The target is an alpha/beta fold hydrolase from Pseudonocardiaceae, possibly a single domain of it: MLVGHSTGAQAAVHVALRRPERVRSLVLMGPTFPPEQRRFAGLARAYVRNSRREPPGLIPVTWPYYLRGGPREPARFVRSGQRDRPEDAITGVRCPVLLRGEHDAFAPPEWVDRPASAAPDGRVATLPGAHTFPYRQGAGTAARIEEAARHAHRP

The starting design is a 70-residue minibinder: MAYILIDEDDFDSEEDVREIARRIKEYGSPDGISYAMLKTLAKEFKDDANYSVEDYPVDDGDEVPVLVRR

Co-folded model of the target and the binder:
Amino acid sequence: MLVGHSTGAQAAVHVALRRPERVRSLVLMGPTFPPEQRRFAGLARAYVRNSRREPPGLIPVTWPYYLRGGPREPARFVRSGQRDRPEDAITGVRCPVLLRGEHDAFAPPEWVDRPASAAPDGRVATLPGAHTFPYRQGAGTAARIEEAARHAHRP
Amino acid sequence: MAYILIDEDDFDSEEDVREIARRIKEYGSPDGISYAMLKTLAKEFKDDANYSVEDYPVDDGDEVPVLVRR
């Protein structure tokens, strides 16, 4: 089983393509990046829209990393979006499950619905919250991951 | 804003896990939210599986957090 969140979802798709015999269950949570976010302006707008829906308790967890990463971190995310086409790569993945937070600005409904439709037996689910929904929705997230694992064991 | 859960039954070598960690670094960097979300998920999984958050070194001295199921 392989589970990826955000840019980890991009990595997870590529691992699943390289090791299809090992990855029998793939879960993508808040996957990045839709085309409009592959530019700095689009990424910044998504960040602002998403941050309005995130718990304030995340600020102490995130701000030290912003100070450490500086302006290079947003540039790295833009380059990642420009280099990768997860919407094409996922067509080679069997039975992906795509999760999003209801208010996740980084993964709008089309960005999970379309890849799920393109992949064999793809599934979509929405949980309360925004891009970091697993932080507050741990039980719901874990239940969906376990369901995906049980489904993959059926021939 | 990046993390990954690995089932050791599917990935049975440290080299496989290091490859996954390298790909996470290629597409983005882990952050404090990644660690917090992995620890939250580890607590919510059922007692019938062992989960641990492990740091895997990648090239250039960075580490990637990985949730491993045994």

The site has three parts. The binder's first strand pairs with the target's strand at Val3 and His5. Its first helix lies along the target helix bearing Ala11, His14 and Val15, near Arg18, Arg19 and Arg22. Its second helix and the following loop cover the target from Thr132 to Glu146.

All structures and binding outcomes here come from a model, and none is measured. Each variant is built on the baseline, the best design so far, and its swaps carry forward only if it outranks that design.

## Variant 1

After L5E+I24V+M37E, the interface is predicted to be far less stable, and no reliable pose emerges. In the baseline, binder Leu5 rests on target Val3, and binder Met37 on target His5, Thr132, Pro134 and Tyr135. Burying carboxylates in both places is probably costly, though the shortening of binder Ile24 may contribute.

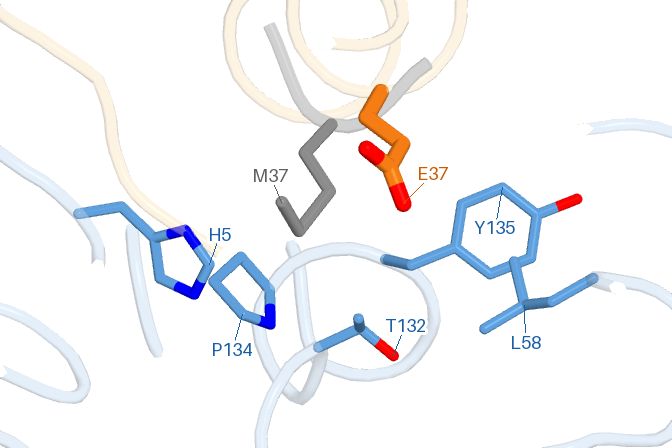
M37E, overlaid on the earlier pose near target His5, Pro134 and Tyr135, with the old side chain gray, the new one orange and target residues blue. Throughout, dashed lines are the polar contacts of just the one model drawn; the text follows the consensus of the predictions, so the two can differ.

## Variant 2

Computed scoring places I33M+E44H+F45M about level with the baseline. The binder's longer Met33 adds target Leu58 and Tyr135 to its existing partners, while its Met45 loses target Ile145. Binder His44 sits on target Gly138 and Ala139 as the glutamate does. Gains and losses may cancel.

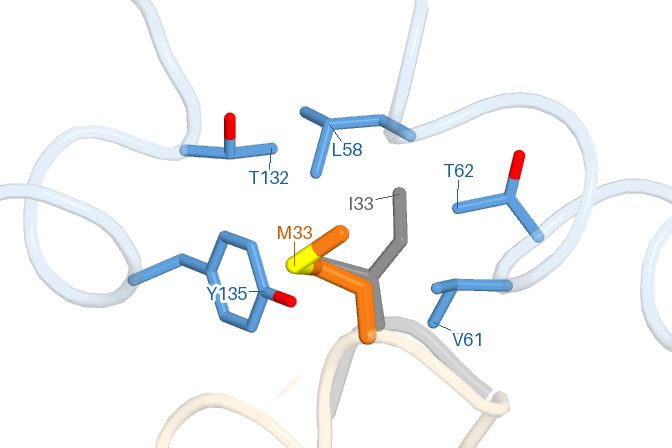
I33M beside target Leu58, Thr62, Thr132 and Tyr135.

## Variant 3

I'd call R23I+T40D+E44D roughly neutral for predicted binding. Binder Ile23 keeps its contact with target Val15 and removes a positive charge beside target Arg18. Binder Asp40, however, largely lets go of target Tyr135, and Asp44 keeps the same neighbours. Relieving the repulsion brings no net benefit in this combination.

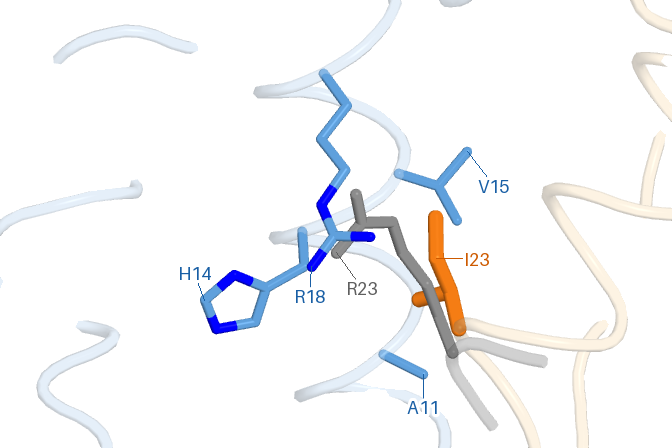
R23I beside target Val15 and Arg18.

## Variant 4

The modelled grip of I4K+D10E+I24M loosens. Binder Lys4 gives up isoleucine's packing against target Leu2, Val3 and Ala12, and the backbone hydrogen bond from binder Tyr3 to target His5 disappears. Binder Glu10 loses its bond to target Arg22, while Met24 reaches target Gly8. I suspect the lysine disrupts the strand pairing.

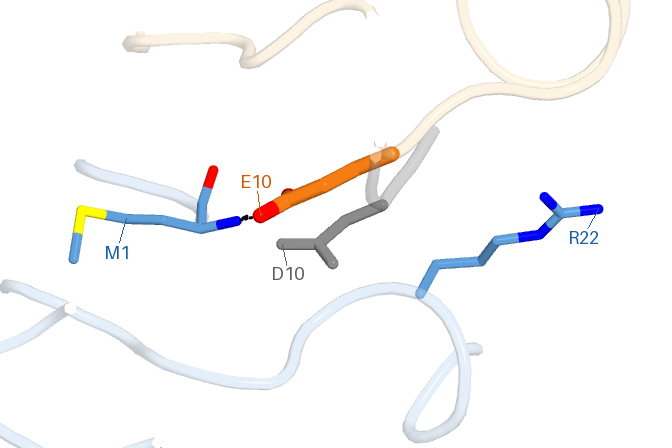
D10E beside target Met1 and Arg22.

## Variant 5

The predicted effect of F11L+F45Y+K46I is weaker binding, without a dependable pose. Binder Leu11 offers less surface than phenylalanine to target Val15 and Val23, and Tyr45 brings a hydroxyl to a ring that lies against target Ala142 and Ile145. Either could hurt. Binder Lys46 bonds to target Glu146 through its backbone, so that swap is harder to interpret.

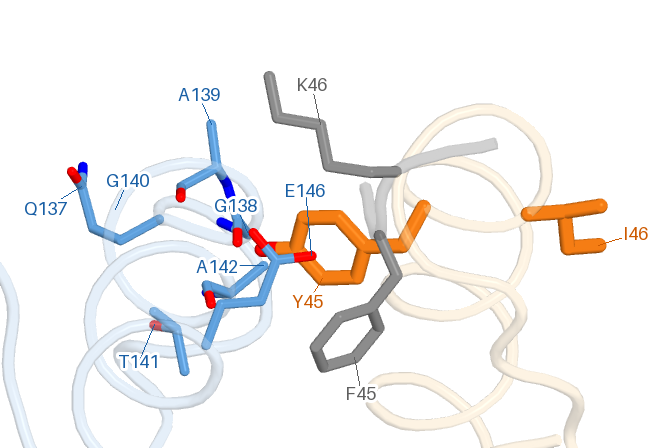
F45Y+K46I, overlaid on the earlier pose near target Ala142 and Glu146.

## Variant 6

With I24V+Y27I+L41S, the modelled interface is much less stable and has no trustworthy pose. Binder Tyr27 normally spreads over target Thr7, Gln10, Ala11, His14 and Asp84, a patch that branched isoleucine probably cannot cover. Binder Ser41 also removes hydrophobic bulk beside target Thr141. I24V recurs from variant 1, although position 24 only grazes the target.

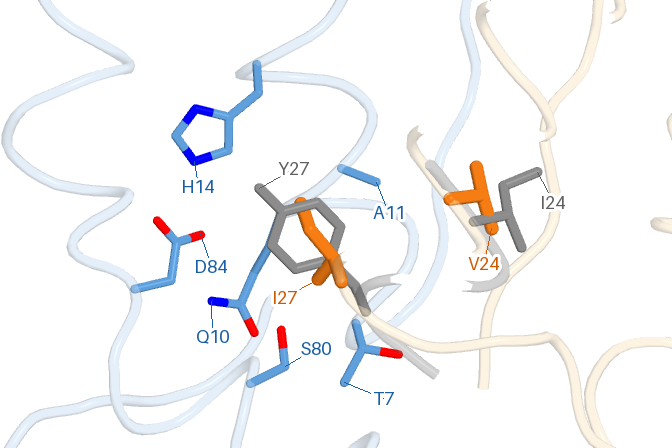
Y27I+I24V near target Gln10, Ala11 and His14.

## Variant 7

Computed scoring puts I33L+Y35M+L41A roughly alongside the baseline. Binder Leu33 holds target Thr62 but loses Thr132, and binder Met35 settles against target Tyr65. Binder Ala41 makes no lasting contact, which suggests that leucine's packing on target Thr141 is dispensable here.

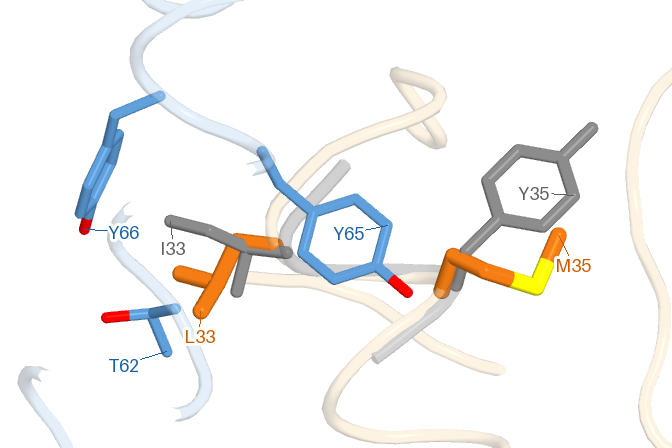
I33L+Y35M near target Thr62 and Tyr65, with the old binder overlaid on the new pose.

## Variant 8

On the prediction, I'd call L5A+D9G+R23T about neutral. Binder Ala5 loses side-chain packing on target Val3 but preserves their backbone hydrogen bond, so a small nonpolar residue apparently supports the pairing. Binder Thr23 trades target Val15 for Ala11, and position 9 has no steady contact before or after.

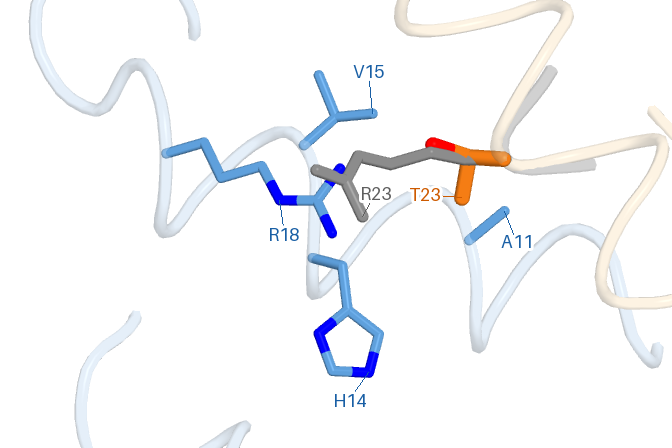
R23T beside target Ala11, Val15 and Arg18.

## Variant 9

The grip of Y27L+L41F+F45G is predicted to loosen, and the pose becomes uncertain. The binder loses two rings, one against target Ala11 and His14 and the other against target Ala142 and Ile145. Glycine leaves nothing to pack at the latter site, and binder Phe41 may crowd its surroundings rather than compensate.

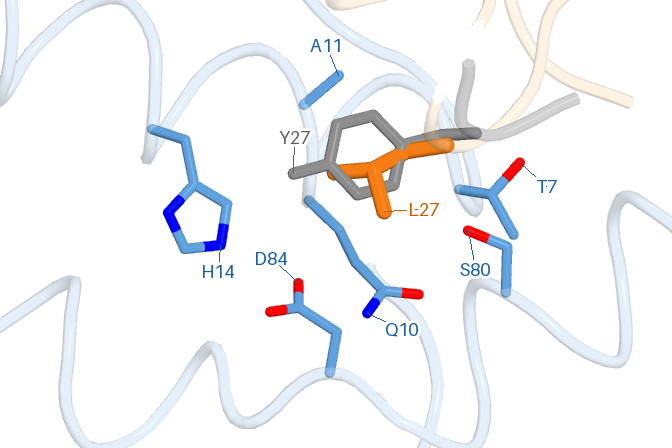
Y27L near target Gln10, Ala11 and His14.

## Variant 10

Y3F+A36V+F45W is expected to make binding neither stronger nor weaker. All three binder positions keep their target partners: Phe3 on His5 and Met29, Val36 on Tyr135, and Trp45 on Ala142, Ile145 and Glu146. The hydroxyl at position 3 seems unnecessary, and position 45 has room for a larger ring.

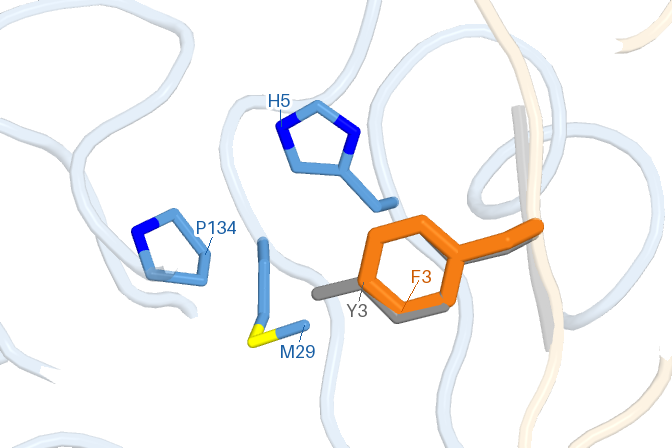
Y3F beside target His5, Met29 and Pro134.

## Variant 11

After D16Q+P30H+G32W, the predicted interface is about as stable as before. Binder Trp32 adds packing on target Val61 and Tyr65, while His30 finds no steady partner. Binder Gln16 gives up the salt bridge to target Arg19, but binder Glu19 takes it over, perhaps cushioning the loss.

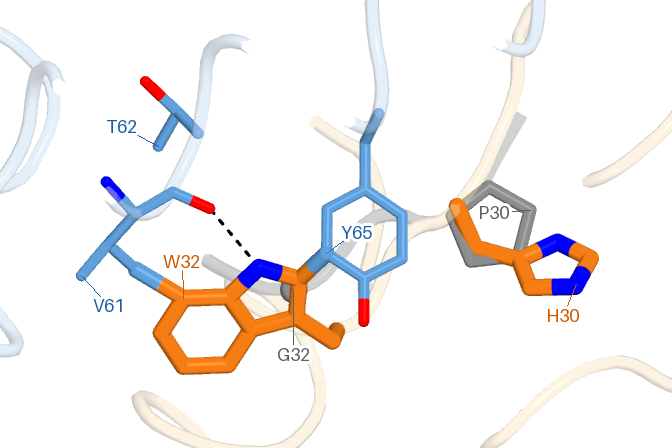
G32W+P30H near target Val61, Thr62 and Tyr65.

## Variant 12

Computed scoring places L5N+Y35F+E44R far below the baseline, with no credible pose. As in variant 1, a polar side chain replaces the binder leucine facing target Val3. That is my main suspect, since binder position 35 hardly meets the target, though a long arginine may also fit poorly over target Gly138 and Ala139.

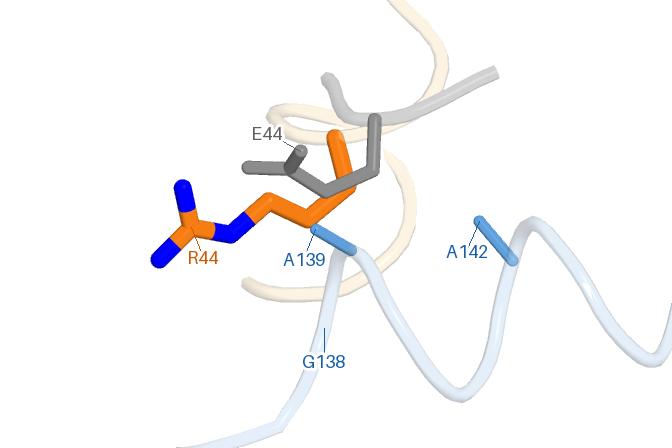
E44R near target Gly138, Ala139 and Ala142.

## Variant 13

I'd call L5D+D10N+L41I a predicted loser. The strand slips by two residues: binder Asp5 pairs with target Met1 instead of Val3, and binder Tyr3 now pairs with Val3. Binder Asn10 loses its bond to the target's Met1 backbone. Binder Ile41 adds target Met29, Pro134 and Ile145, but the slip, plausibly driven by aspartate avoiding a nonpolar surface, seems to outweigh that.

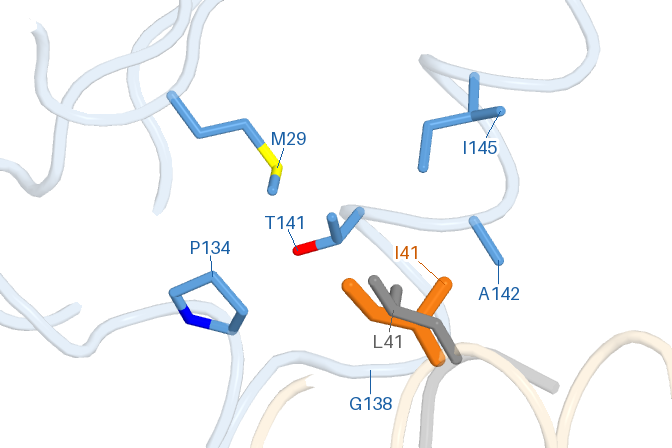
L41I beside target Met29, Pro134, Thr141 and Ile145.

## Variant 14

The computed grip of D10N+Y35Q+L41E loosens, leaving no convincing pose. Binder Glu41 puts a charge where leucine meets target Thr141, which may cost more than simply trimming to alanine. Position 10 also loses the aspartate that bonds to the target's Met1 backbone, as in two earlier variants predicted to be weaker.

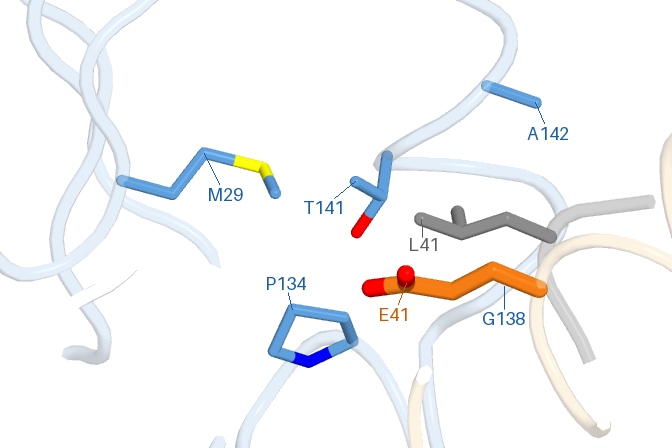
L41E, overlaid on the earlier pose near target Met29, Pro134 and Thr141.

## Variant 15

The expected effect of M1Q+D7Y+E44I is weaker binding, and the pose is unresolved. Both ends of the binder's paired strand change: its Met1, which touches target Ser6 and His131, and its Asp7, which pairs with target Met1. Position 44 also turns nonpolar. The old contacts do not single out a cause.

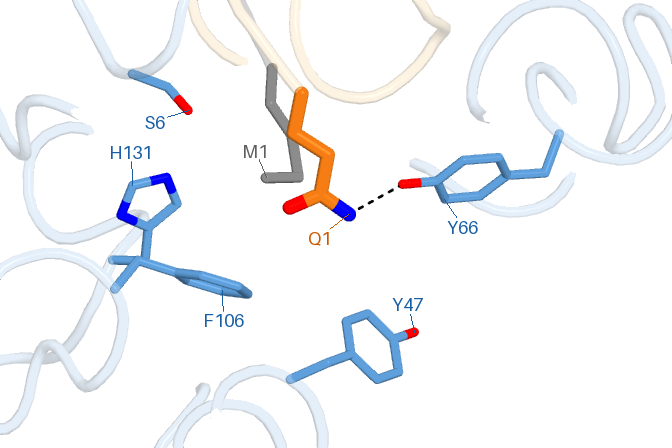
M1Q near target Ser6, Tyr66 and His131.

## Variant 16

After E19F+Y27F+E44N, the interface is predicted to be more stable. Binder Phe19 packs against target Val15, Arg18 and Arg19, where glutamate only brushes Arg18; arginine's long stem and flat head can both suit a ring. Binder Phe27 loses the hydrogen bond to target His14 but keeps most of its packing and gains a backbone bond to target Ser80. Binder Asn44 adds a hydrogen bond to the backbone of target Ala139. Any of these could help, and all three enter the new baseline.

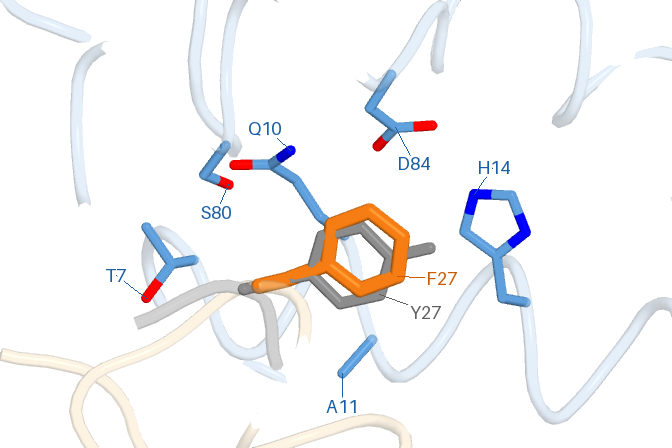
Y27F beside target Ala11, His14, Ser80 and Asp84.

## Variant 17

Computed scoring ranks L5I+D31Q+R69I below the new baseline. Binder Ile5 keeps its pairing and packing with target Val3, but both it and Ile69 lose contact with target Met1. Binder Gln31 drops a faint contact with target Tyr65 and Arg68. These small losses only partly explain the result.

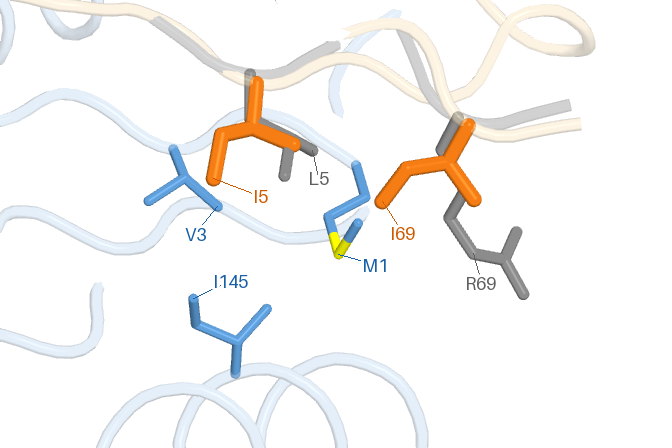
L5I+R69I near target Met1, Val3 and Ile145.

## Variant 18

Going by the model, I'd call M1E+P30I+I33V a loser. Binder Ile30 gains target Tyr65 and Tyr66, and binder Val33 gains target Thr62. Binder Glu1 bonds to target His5 and Tyr66 instead of Ser6, while binder Phe19 loses target Arg19. The charged first residue may unsettle the fit, but the contacts give no clear answer.

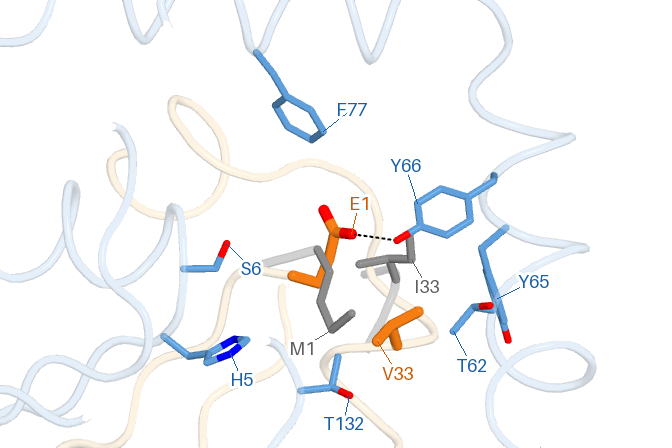
M1E+I33V near target His5, Ser6, Thr62 and Tyr66.

## Variant 19

The predicted grip of A2S+L5I+I6L tightens greatly, and it becomes the baseline. Binder Ser2 turns a packing contact with target Thr7 into a hydrogen bond. Binder Ile5 stays on target Val3, Leu6 still only skims target Met1 and Leu2, and binder Asp7 gains a bond to the target's Met1 backbone. Isoleucine favors strands and may firm up the pairing, but it also appears in the weaker variant 17, so no single swap earns the credit.

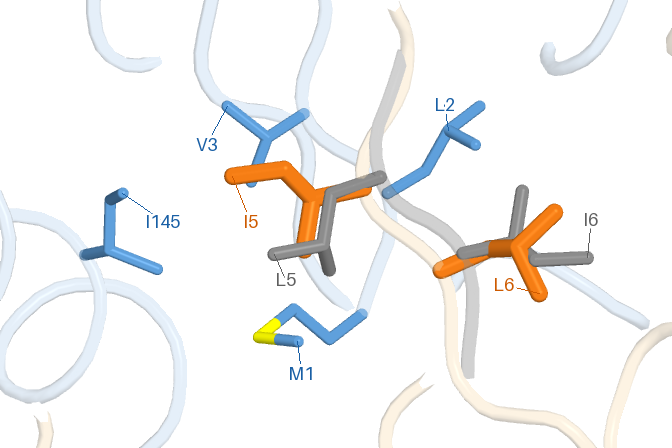
L5I+I6L near target Met1, Leu2 and Val3.

## The best design

Variant 19 is the best overall, with a confidently modelled interface and far better predicted binding than the start. It carries A2S+L5I+I6L+E19F+Y27F+E44N.

Its sequence is: MSYIILDEDDFDSEEDVRFIARRIKEFGSPDGISYAMLKTLAKNFKDDANYSVEDYPVDDGDEVPVLVRR

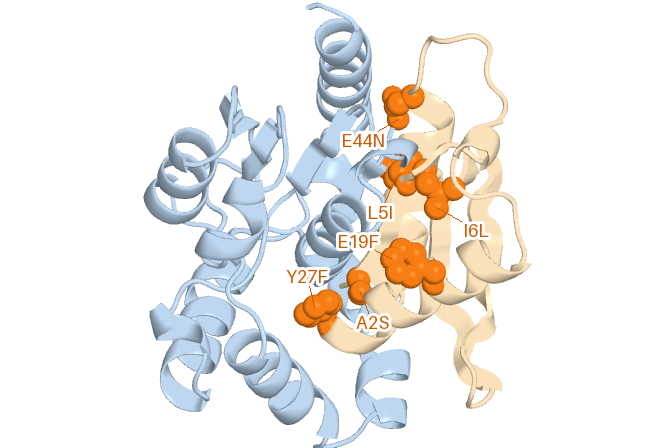
The final complex, with the target pale blue, the binder pale orange and side chains that differ from the start as orange spheres.

## What the target wants

The predictions favor a binder strand held in register along target Met1, Val3 and His5. That means a ring at binder position 3 and nonpolar side chains at 4 and 5. The best design adds a small hydrogen-bonding residue at 2 for target Thr7, and retains Met1 and Asp10.

Along the binder's first helix, they favor aromatics at 19 and 27, covering the target from Gln10 to Arg19, with Phe11 nearby. On the other flank, they favor keeping Met37 against target Pro134 and Tyr135, a short amide at 44 for the target's Ala139 backbone, and a large hydrophobic residue at 45 over target Ala142. Positions 23 and 33 accept several side chains, and extra packing near target Tyr65 brings no evident gain.

The predictions argue most consistently against polar or charged residues at binder position 5. They also disfavor charge at 4, 37 or 41, losing the ring at 27, and replacing Met1 or Asp10. Every swap is tested alongside two others, so each of these preferences remains an inference.